Engineering a nanobody against ribosomal protein uS8

The target was bacterial uS8, an RNA-binding protein of the small ribosomal subunit. The binding site spanned several strands and neighbouring loops, where an exposed tryptophan lay among charged side chains. All structures and binding effects described here were computed, and none was measured.

Target sequence: MSMSDPVADLLTRIRNANMRNKDSLELLSSRMKLNIVKVLKDEGFITNWELDEKGKFPQLRIWLKYVDDLPVIREIKRISKPGLRLYTKGKDCKPVLNGQGISILSTSKGIMSDRQCRNDNIGGEVLCTVC

Starting nanobody sequence: AVQLQASGGGFVQPGGSLRLSCAASGFTFSLYNMGWFRQAPGKEREFVSYIRLRGGTTYYADSVKGRFTISRDNSKNTVYLQMNSLRAEDTATYYCAKLRDDSDMSSPSAVEYWGQGTQVTVSS

This is the structural model for those sequences.
């Protein structure tokens, strides 16, 4: 993925790290990446994250989650892309795998999960799905 | 600030045992892989052992395998190295290390932070 799609970059790095059974990964931080990672933590898909601001460019470190040596994140897909934006309304935001997964949306009130979008009846751009 | 305080070194005869401890502070200990390296006078630092944050999986240099055991206690923020059947060639300064998750965690380049060393001398 190119630097013009930092969301896709984040998701690819997570996929690659999970495939290699890594405990953690580190990448350049951005506000978008950090906010997605916060949702992943709150929804139980990762163990933790840290922002390292000591160098010239902030680094985002993500600790991956495994159960019985299997990644908790089984699949992570980019939905909306720079050349093809995909939106949904809050009430139309359906659960992923009957609630076992999530969608992560960019809304006027920030980056949030499909569950929060339904609760707040707020729509947005569907960035990715995680299951 | 990150601190790694190694202790438990000393003078021991061949065949003896020592247990090194490394108390950690300034970071979330349970999230990091930890290791031990050593350096004999006039030599480069060499890998001894590391222990992963997840599952306690351990790795050892061939020269110490079967004699040394690394362990950790996350409730005490401490990593240990039990050294049995010590030999003269084990004489070195032993360094506790905070590791980044790297494809080669046995390399000094994988070390994010070095502790202060503790001396181990094995001599008759």

Residues are numbered sequentially along each chain, without an antibody numbering scheme. In the starting model, all three of the nanobody's binding loops (CDRs) reached uS8. Leu31 and Tyr32 of CDR1 rested against target Trp63, while Arg52 and Arg54 of CDR2 paired with target Asp23. In CDR3, Asp101 also lay beside Asp23, and Glu112 paired with target Arg61. Each design was made from, and compared with, the best one so far, called the baseline.

1. With R54Y/D101N, predicted affinity fell sharply. Binder Arg54 had formed salt bridges with target Asp23 and Asp69, hydrogen-bonded to Asn21 and leaned on Tyr66. Binder Asp101 had hydrogen-bonded to the target backbone at Asp23 and Ser24. The variant could not be placed reliably, but a neutral tyrosine cannot replace two salt bridges, which may explain part of the loss.

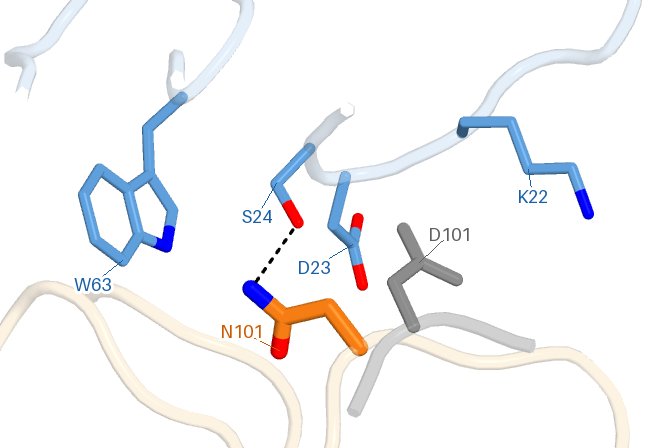
The D101N site, with the old side chain in gray, the new one in orange, and target Lys22, Asp23, Ser24 and Trp63 in blue. Each close-up shows one of several predicted models, with close polar atoms joined by dashes; the discussion ignores those that don't recur across predictions.

2. The R52N/E112Q design ranked far lower than the baseline. Each substitution put a neutral amide in place of a charged partner: binder Arg52 had paired with target Asp23, and binder Glu112 with target Arg61. No dependable binding geometry emerged, and the loss of either salt bridge could have been responsible.

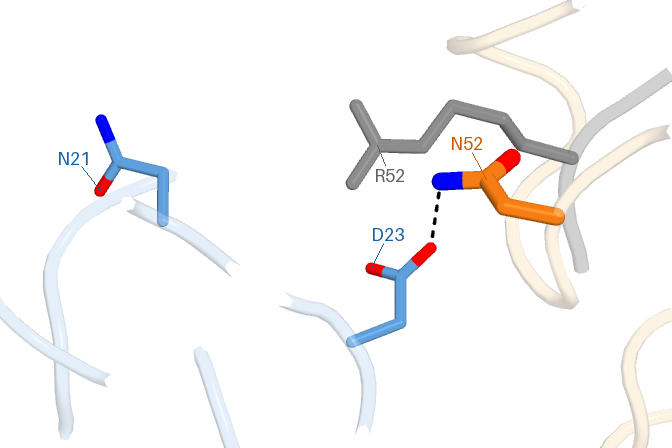
R52N beside target Asn21 and Asp23.

3. The predicted effect of R54G/D101S was negative. Glycine removed the side chain that had linked target Asp23 and Asp69, while serine removed a negative charge near Asp23. The new contacts were uncertain, but any relief of repulsion apparently failed to offset what was lost. The starting nanobody remained the baseline.

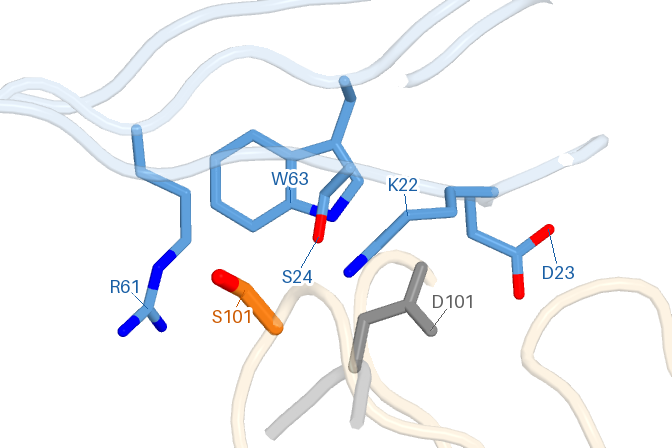
D101S laid onto the earlier pose, with target Lys22, Asp23, Ser24, Arg61 and Trp63.

4. With R100Y/S103D, predicted affinity rose. Neither CDR3 position had made a lasting contact before. Now Tyr100 lay against target Glu26 and Arg61 and hydrogen-bonded to the Leu25 backbone, while Asp103 formed a salt bridge with target Arg20. Binder Asp102 also took over from Asp101 in bonding to the target Asp23 backbone. Both substitutions plausibly helped, since one replaced a positive charge near a target arginine with a flat ring and the other supplied a complementary charge. Both were carried forward.

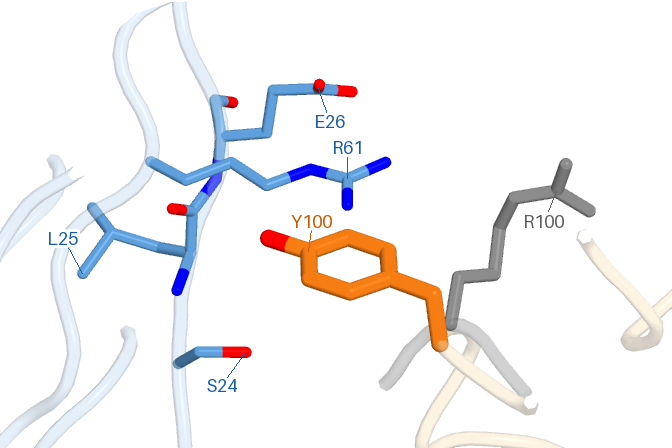
R100Y among target Ser24, Leu25, Glu26 and Arg61.

5. The T28A/L31I pair was predicted to diminish binding greatly. In CDR1, Thr28 had only grazed target Glu50, whereas Leu31 had fitted against target Asn48 and Trp63 and made a backbone hydrogen bond to the latter. Isoleucine branches closer to the backbone than leucine and may have disturbed that fit. Without a reliable model of the complex, a cost from alanine could not be excluded.

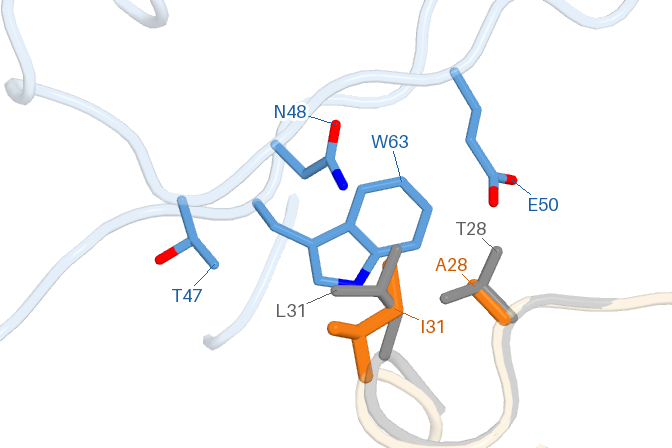
T28A/L31I laid onto the earlier pose, with target Thr47, Asn48, Glu50 and Trp63.

6. The D102T/D103Q design underperformed in silico. Binder Asp102 had touched target Lys22 and bonded to the Asp23 backbone, and binder Asp103 had paired with target Arg20. The variant's placement was uncertain, but removing both acids probably left CDR3 less suited to these two basic residues.

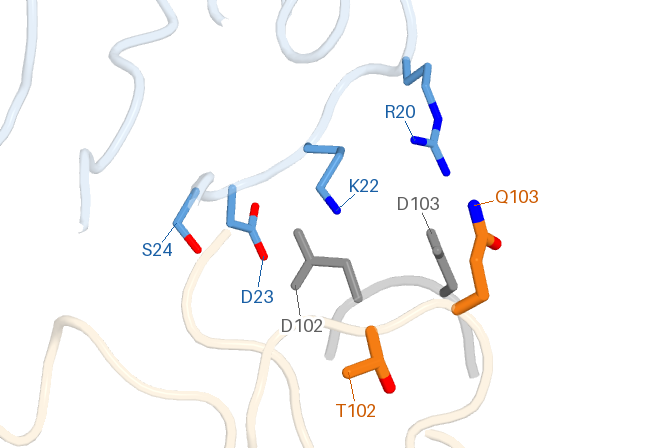
D102T/D103Q near target Arg20, Lys22, Asp23 and Ser24.

7. The G55R/D101K pair was predicted to boost binding. In CDR2, Arg55 just reached target Asp69, where glycine had made no steady contact, and binder Arg54 gained a hydrogen bond to target Asn21 relative to the baseline. Position 101 had no stable partner either in that baseline or as lysine. Added positive charge may have suited the acidic target loops, although the direct contacts explained little. This design became the baseline.

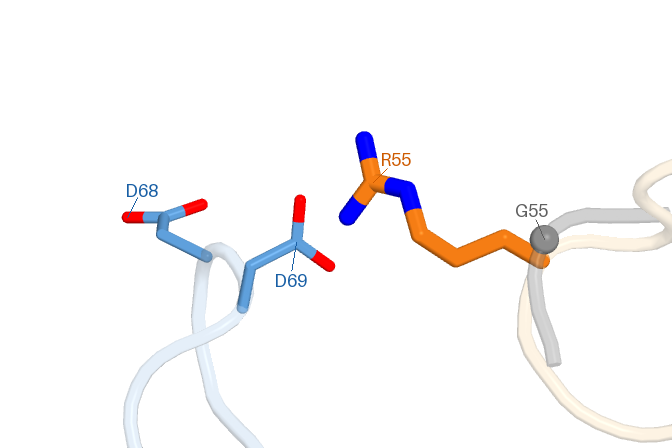
G55R near target Asp68 and Asp69.

8. The predicted effect of L31T/Y32L was strongly negative. Both original CDR1 residues had covered target Trp63, and Tyr32 had also hydrogen-bonded to target Glu50 and Arg61. Threonine offers less nonpolar surface than leucine, and leucine lacks tyrosine's ring and hydroxyl. The pair probably dismantled this patch, though the model was too uncertain to show how.

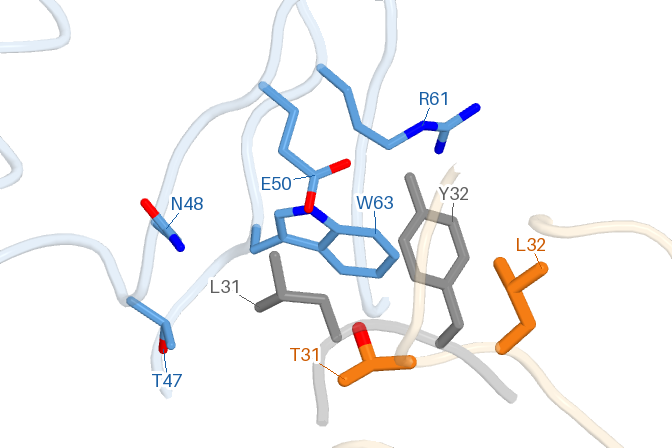
L31T/Y32L with target Thr47, Asn48, Glu50, Arg61 and Trp63.

9. The T28D/L31F design ranked far lower. Binder Phe31 kept leucine's contacts with target Asn48 and Trp63 and added Thr47, while binder Asp28 only brushed target Asn48 and Glu50. The contacts alone did not account for the drop. The ring may have been too bulky, or the new acid may have been repelled by Glu50.

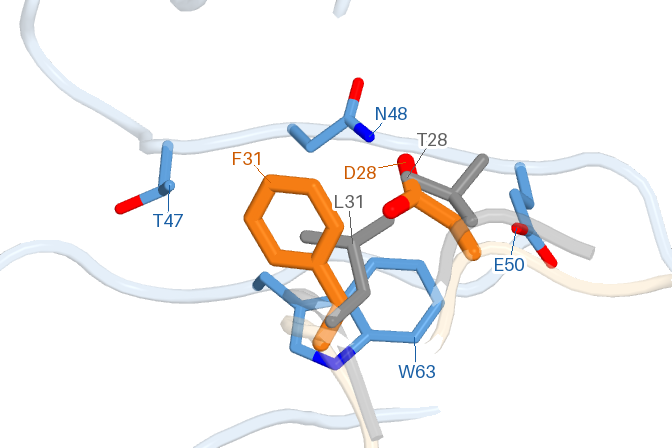
T28D/L31F with target Thr47, Asn48, Glu50 and Trp63.

10. With L53P/D102V, predicted affinity was essentially unchanged. In CDR2, Pro53 made only slight contact with target Asp23, against which leucine had rested. In CDR3, Val102 skimmed target Lys22 and lost the hydrogen bond to the Asp23 backbone, but it also removed a negative charge beside that acid. These effects may have cancelled, and the baseline was retained.

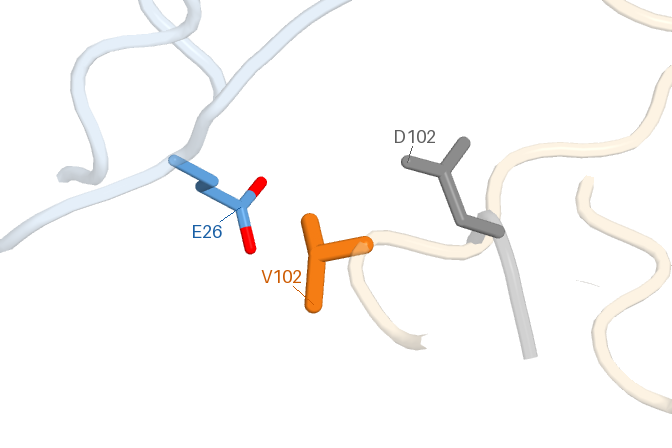
D102V and target Glu26, with the old binder laid onto the new pose.

11. The predicted effect of R55G/S106T was neutral. Restoring Gly55 removed a marginal contact with target Asp69, and binder Arg54 lost its hydrogen bond to target Asn21. Position 106 in CDR3 had no steady contact as either residue. Arg55 thus seemed dispensable here, hinting that D101K had contributed in design 7, though neither was tested alone. The baseline stayed the same.

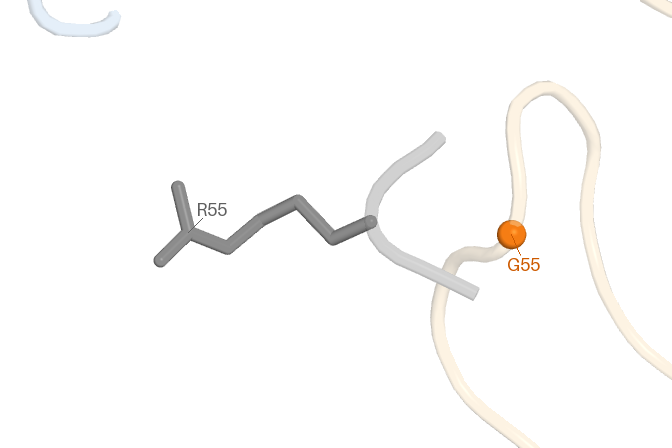
R55G with the old binder laid onto the new pose and no target residue close enough to draw.

12. Predicted affinity fell with Y100E/D102E. Binder Tyr100 had engaged target Ser24, Leu25, Glu26 and Arg61, whereas Glu100 scarcely reached Arg61. Binder Tyr32 and Glu112 also lost their bonds to that arginine. Because Glu102 preserved the contacts of the aspartate it replaced, the missing tyrosine was the likelier cause. A complementary charge appeared to be a poor exchange for a well-seated ring.

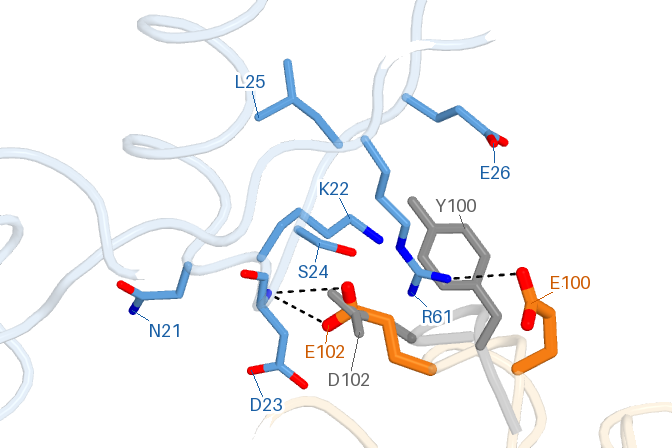
Y100E/D102E with target Asn21 through Glu26 and Arg61.

13. The T28K/R52K design ranked about level with the baseline and was not adopted. Binder Lys28 remained peripheral, as threonine had been, grazing target Asn48, Trp49 and Glu50. Binder Lys52 kept a positive charge near target Asp23 but lost the salt bridge. That particular bond therefore seemed unnecessary, at least while the position stayed basic.

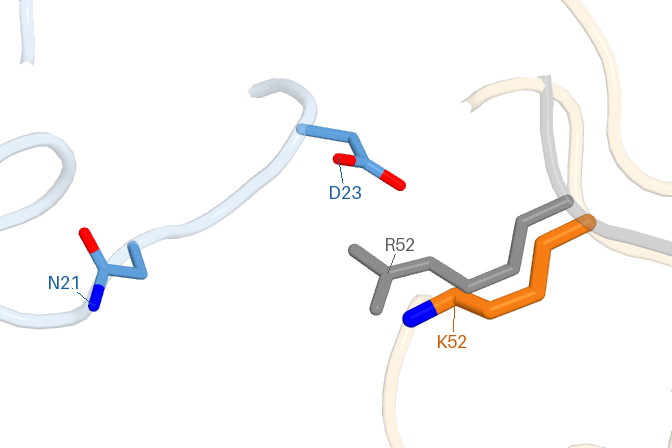
R52K beside target Asn21 and Asp23.

14. The L53V/T57S design outperformed the baseline in silico. In CDR2, the shorter Val53 gave up leucine's contact with target Asp23, and position 57 had no lasting contact before or after. The new bonds arose elsewhere: binder Thr28 hydrogen-bonded to target Glu50, and binder Asp103 paired with target Lys22. Smaller side chains may have let the loops settle better, but the cause was unclear. Both substitutions were carried forward.

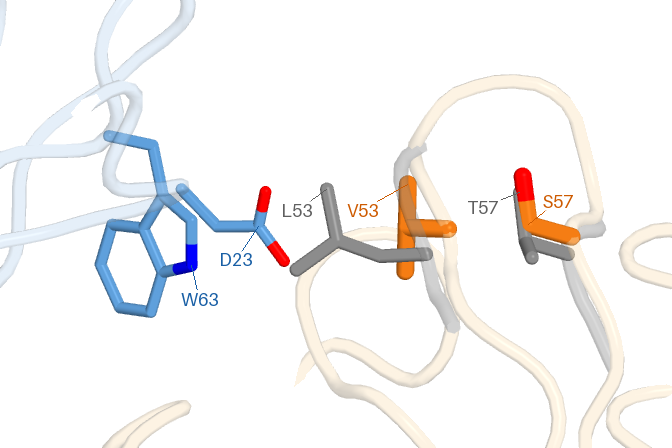
L53V/T57S with target Asp23 and Trp63.

15. With N33Q/R55F, predicted affinity fell steeply. In CDR1, Gln33 kept asparagine's hydrogen bond to target Asp23. Binder Arg55, which in this baseline formed a salt bridge with target Asp69, gave way to a ring that merely lay against the acid. Binder Asp102 also lost a salt bridge to target Lys22. Since glycine had been tolerated at position 55, lost charge seemed an incomplete explanation. A nonpolar ring beside a carboxylate, or the longer amide at 33, may have added to the cost.

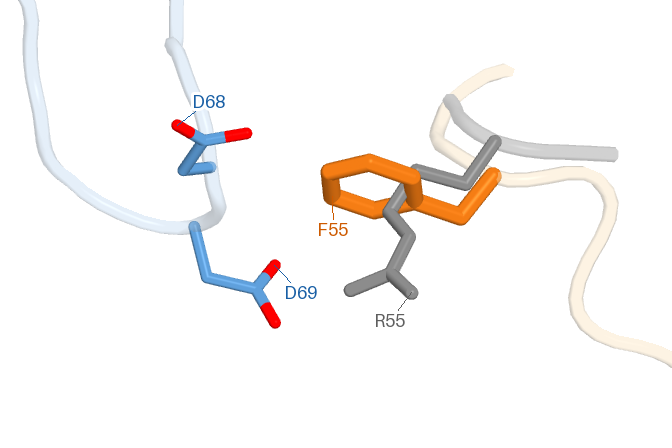
R55F near target Asp68 and Asp69.

16. The N33Y/R52W pair was predicted to diminish binding severely. Target Asp23 lost two polar partners, because binder Tyr33 made no steady contact and binder Trp52 offered only packing in place of a salt bridge. Binder Arg54 also lost its hydrogen bonds to target Asn21. Two bulky aromatics were probably a poor match for this charged loop.

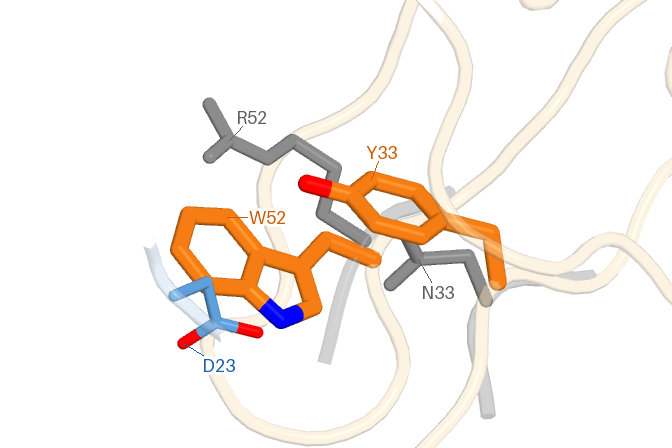
N33Y/R52W and target Asp23, with the old binder laid onto the new pose.

17. The Y32N/R54K design underperformed by a wide margin in silico, and its position on the target was unresolved. Binder Asn32 was probably too short to reproduce tyrosine's contacts with target Glu50, Arg61 and Trp63. Binder Lys54 kept the charge but lacked the broad guanidinium group suited to joining target Asn21, Asp23 and Asp69. Either change could have dominated.

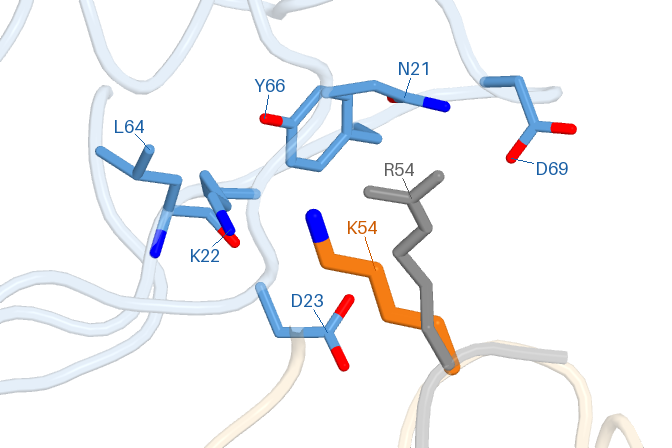
R54K laid onto the earlier pose, with target Asn21, Lys22, Asp23, Leu64, Tyr66 and Asp69.

18. The Y32V/D103F design ranked far lower. Valine could not supply the hydrogen bonds that binder Tyr32 had made to target Glu50 and Arg61, nor could phenylalanine replace the salt bridges from binder Asp103 to target Arg20 and Lys22. No trustworthy complex was obtained, plausibly because two separate patches had been weakened together.

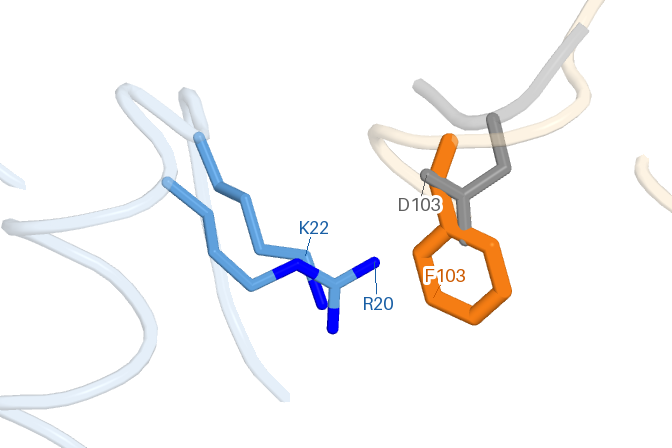
D103F near target Arg20 and Lys22.

The best overall was design 14, which carried L53V/G55R/T57S/R100Y/D101K/S103D. It ranked far higher than the starting nanobody, and its interface was predicted with moderate confidence.

Final nanobody sequence: AVQLQASGGGFVQPGGSLRLSCAASGFTFSLYNMGWFRQAPGKEREFVSYIRVRRGSTYYADSVKGRFTISRDNSKNTVYLQMNSLRAEDTATYYCAKLYKDDDMSSPSAVEYWGQGTQVTVSS

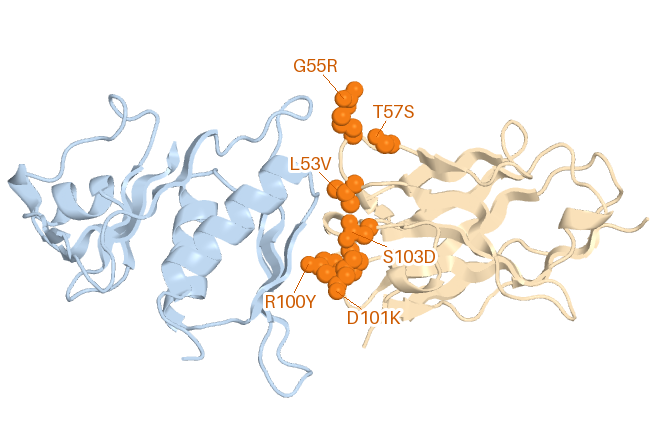
The final complex, with the target in pale blue, the binder in pale orange and the side chains that differ from the start as orange spheres.

The predictions favored a binder that matched three patches of uS8, although the paired substitutions left each residue's share uncertain. In CDR1, they favored leucine at 31 and tyrosine at 32 against target Trp63, with the tyrosine also bonding to target Glu50 and Arg61. At the acidic loops bearing target Asp23 and Asp69, they favored arginine at binder position 54, supported by a basic residue at 52 and asparagine at 33. In CDR3, they favored tyrosine at 100 against target Leu25, Glu26 and Arg61, and aspartate at 103 facing target Arg20 and Lys22.

Binder Val53, Arg55, Ser57 and Lys101 accompanied predicted gains for less evident reasons, and positions 28, 53, 55, 102 and 106 tolerated some change. The substitutions to avoid, on these predictions, were replacements of binder Leu31, Tyr32 or Arg54, even conservative ones, loss of the ring at 100 or the acid at 103, and large aromatic side chains facing target Asp23 and Asp69.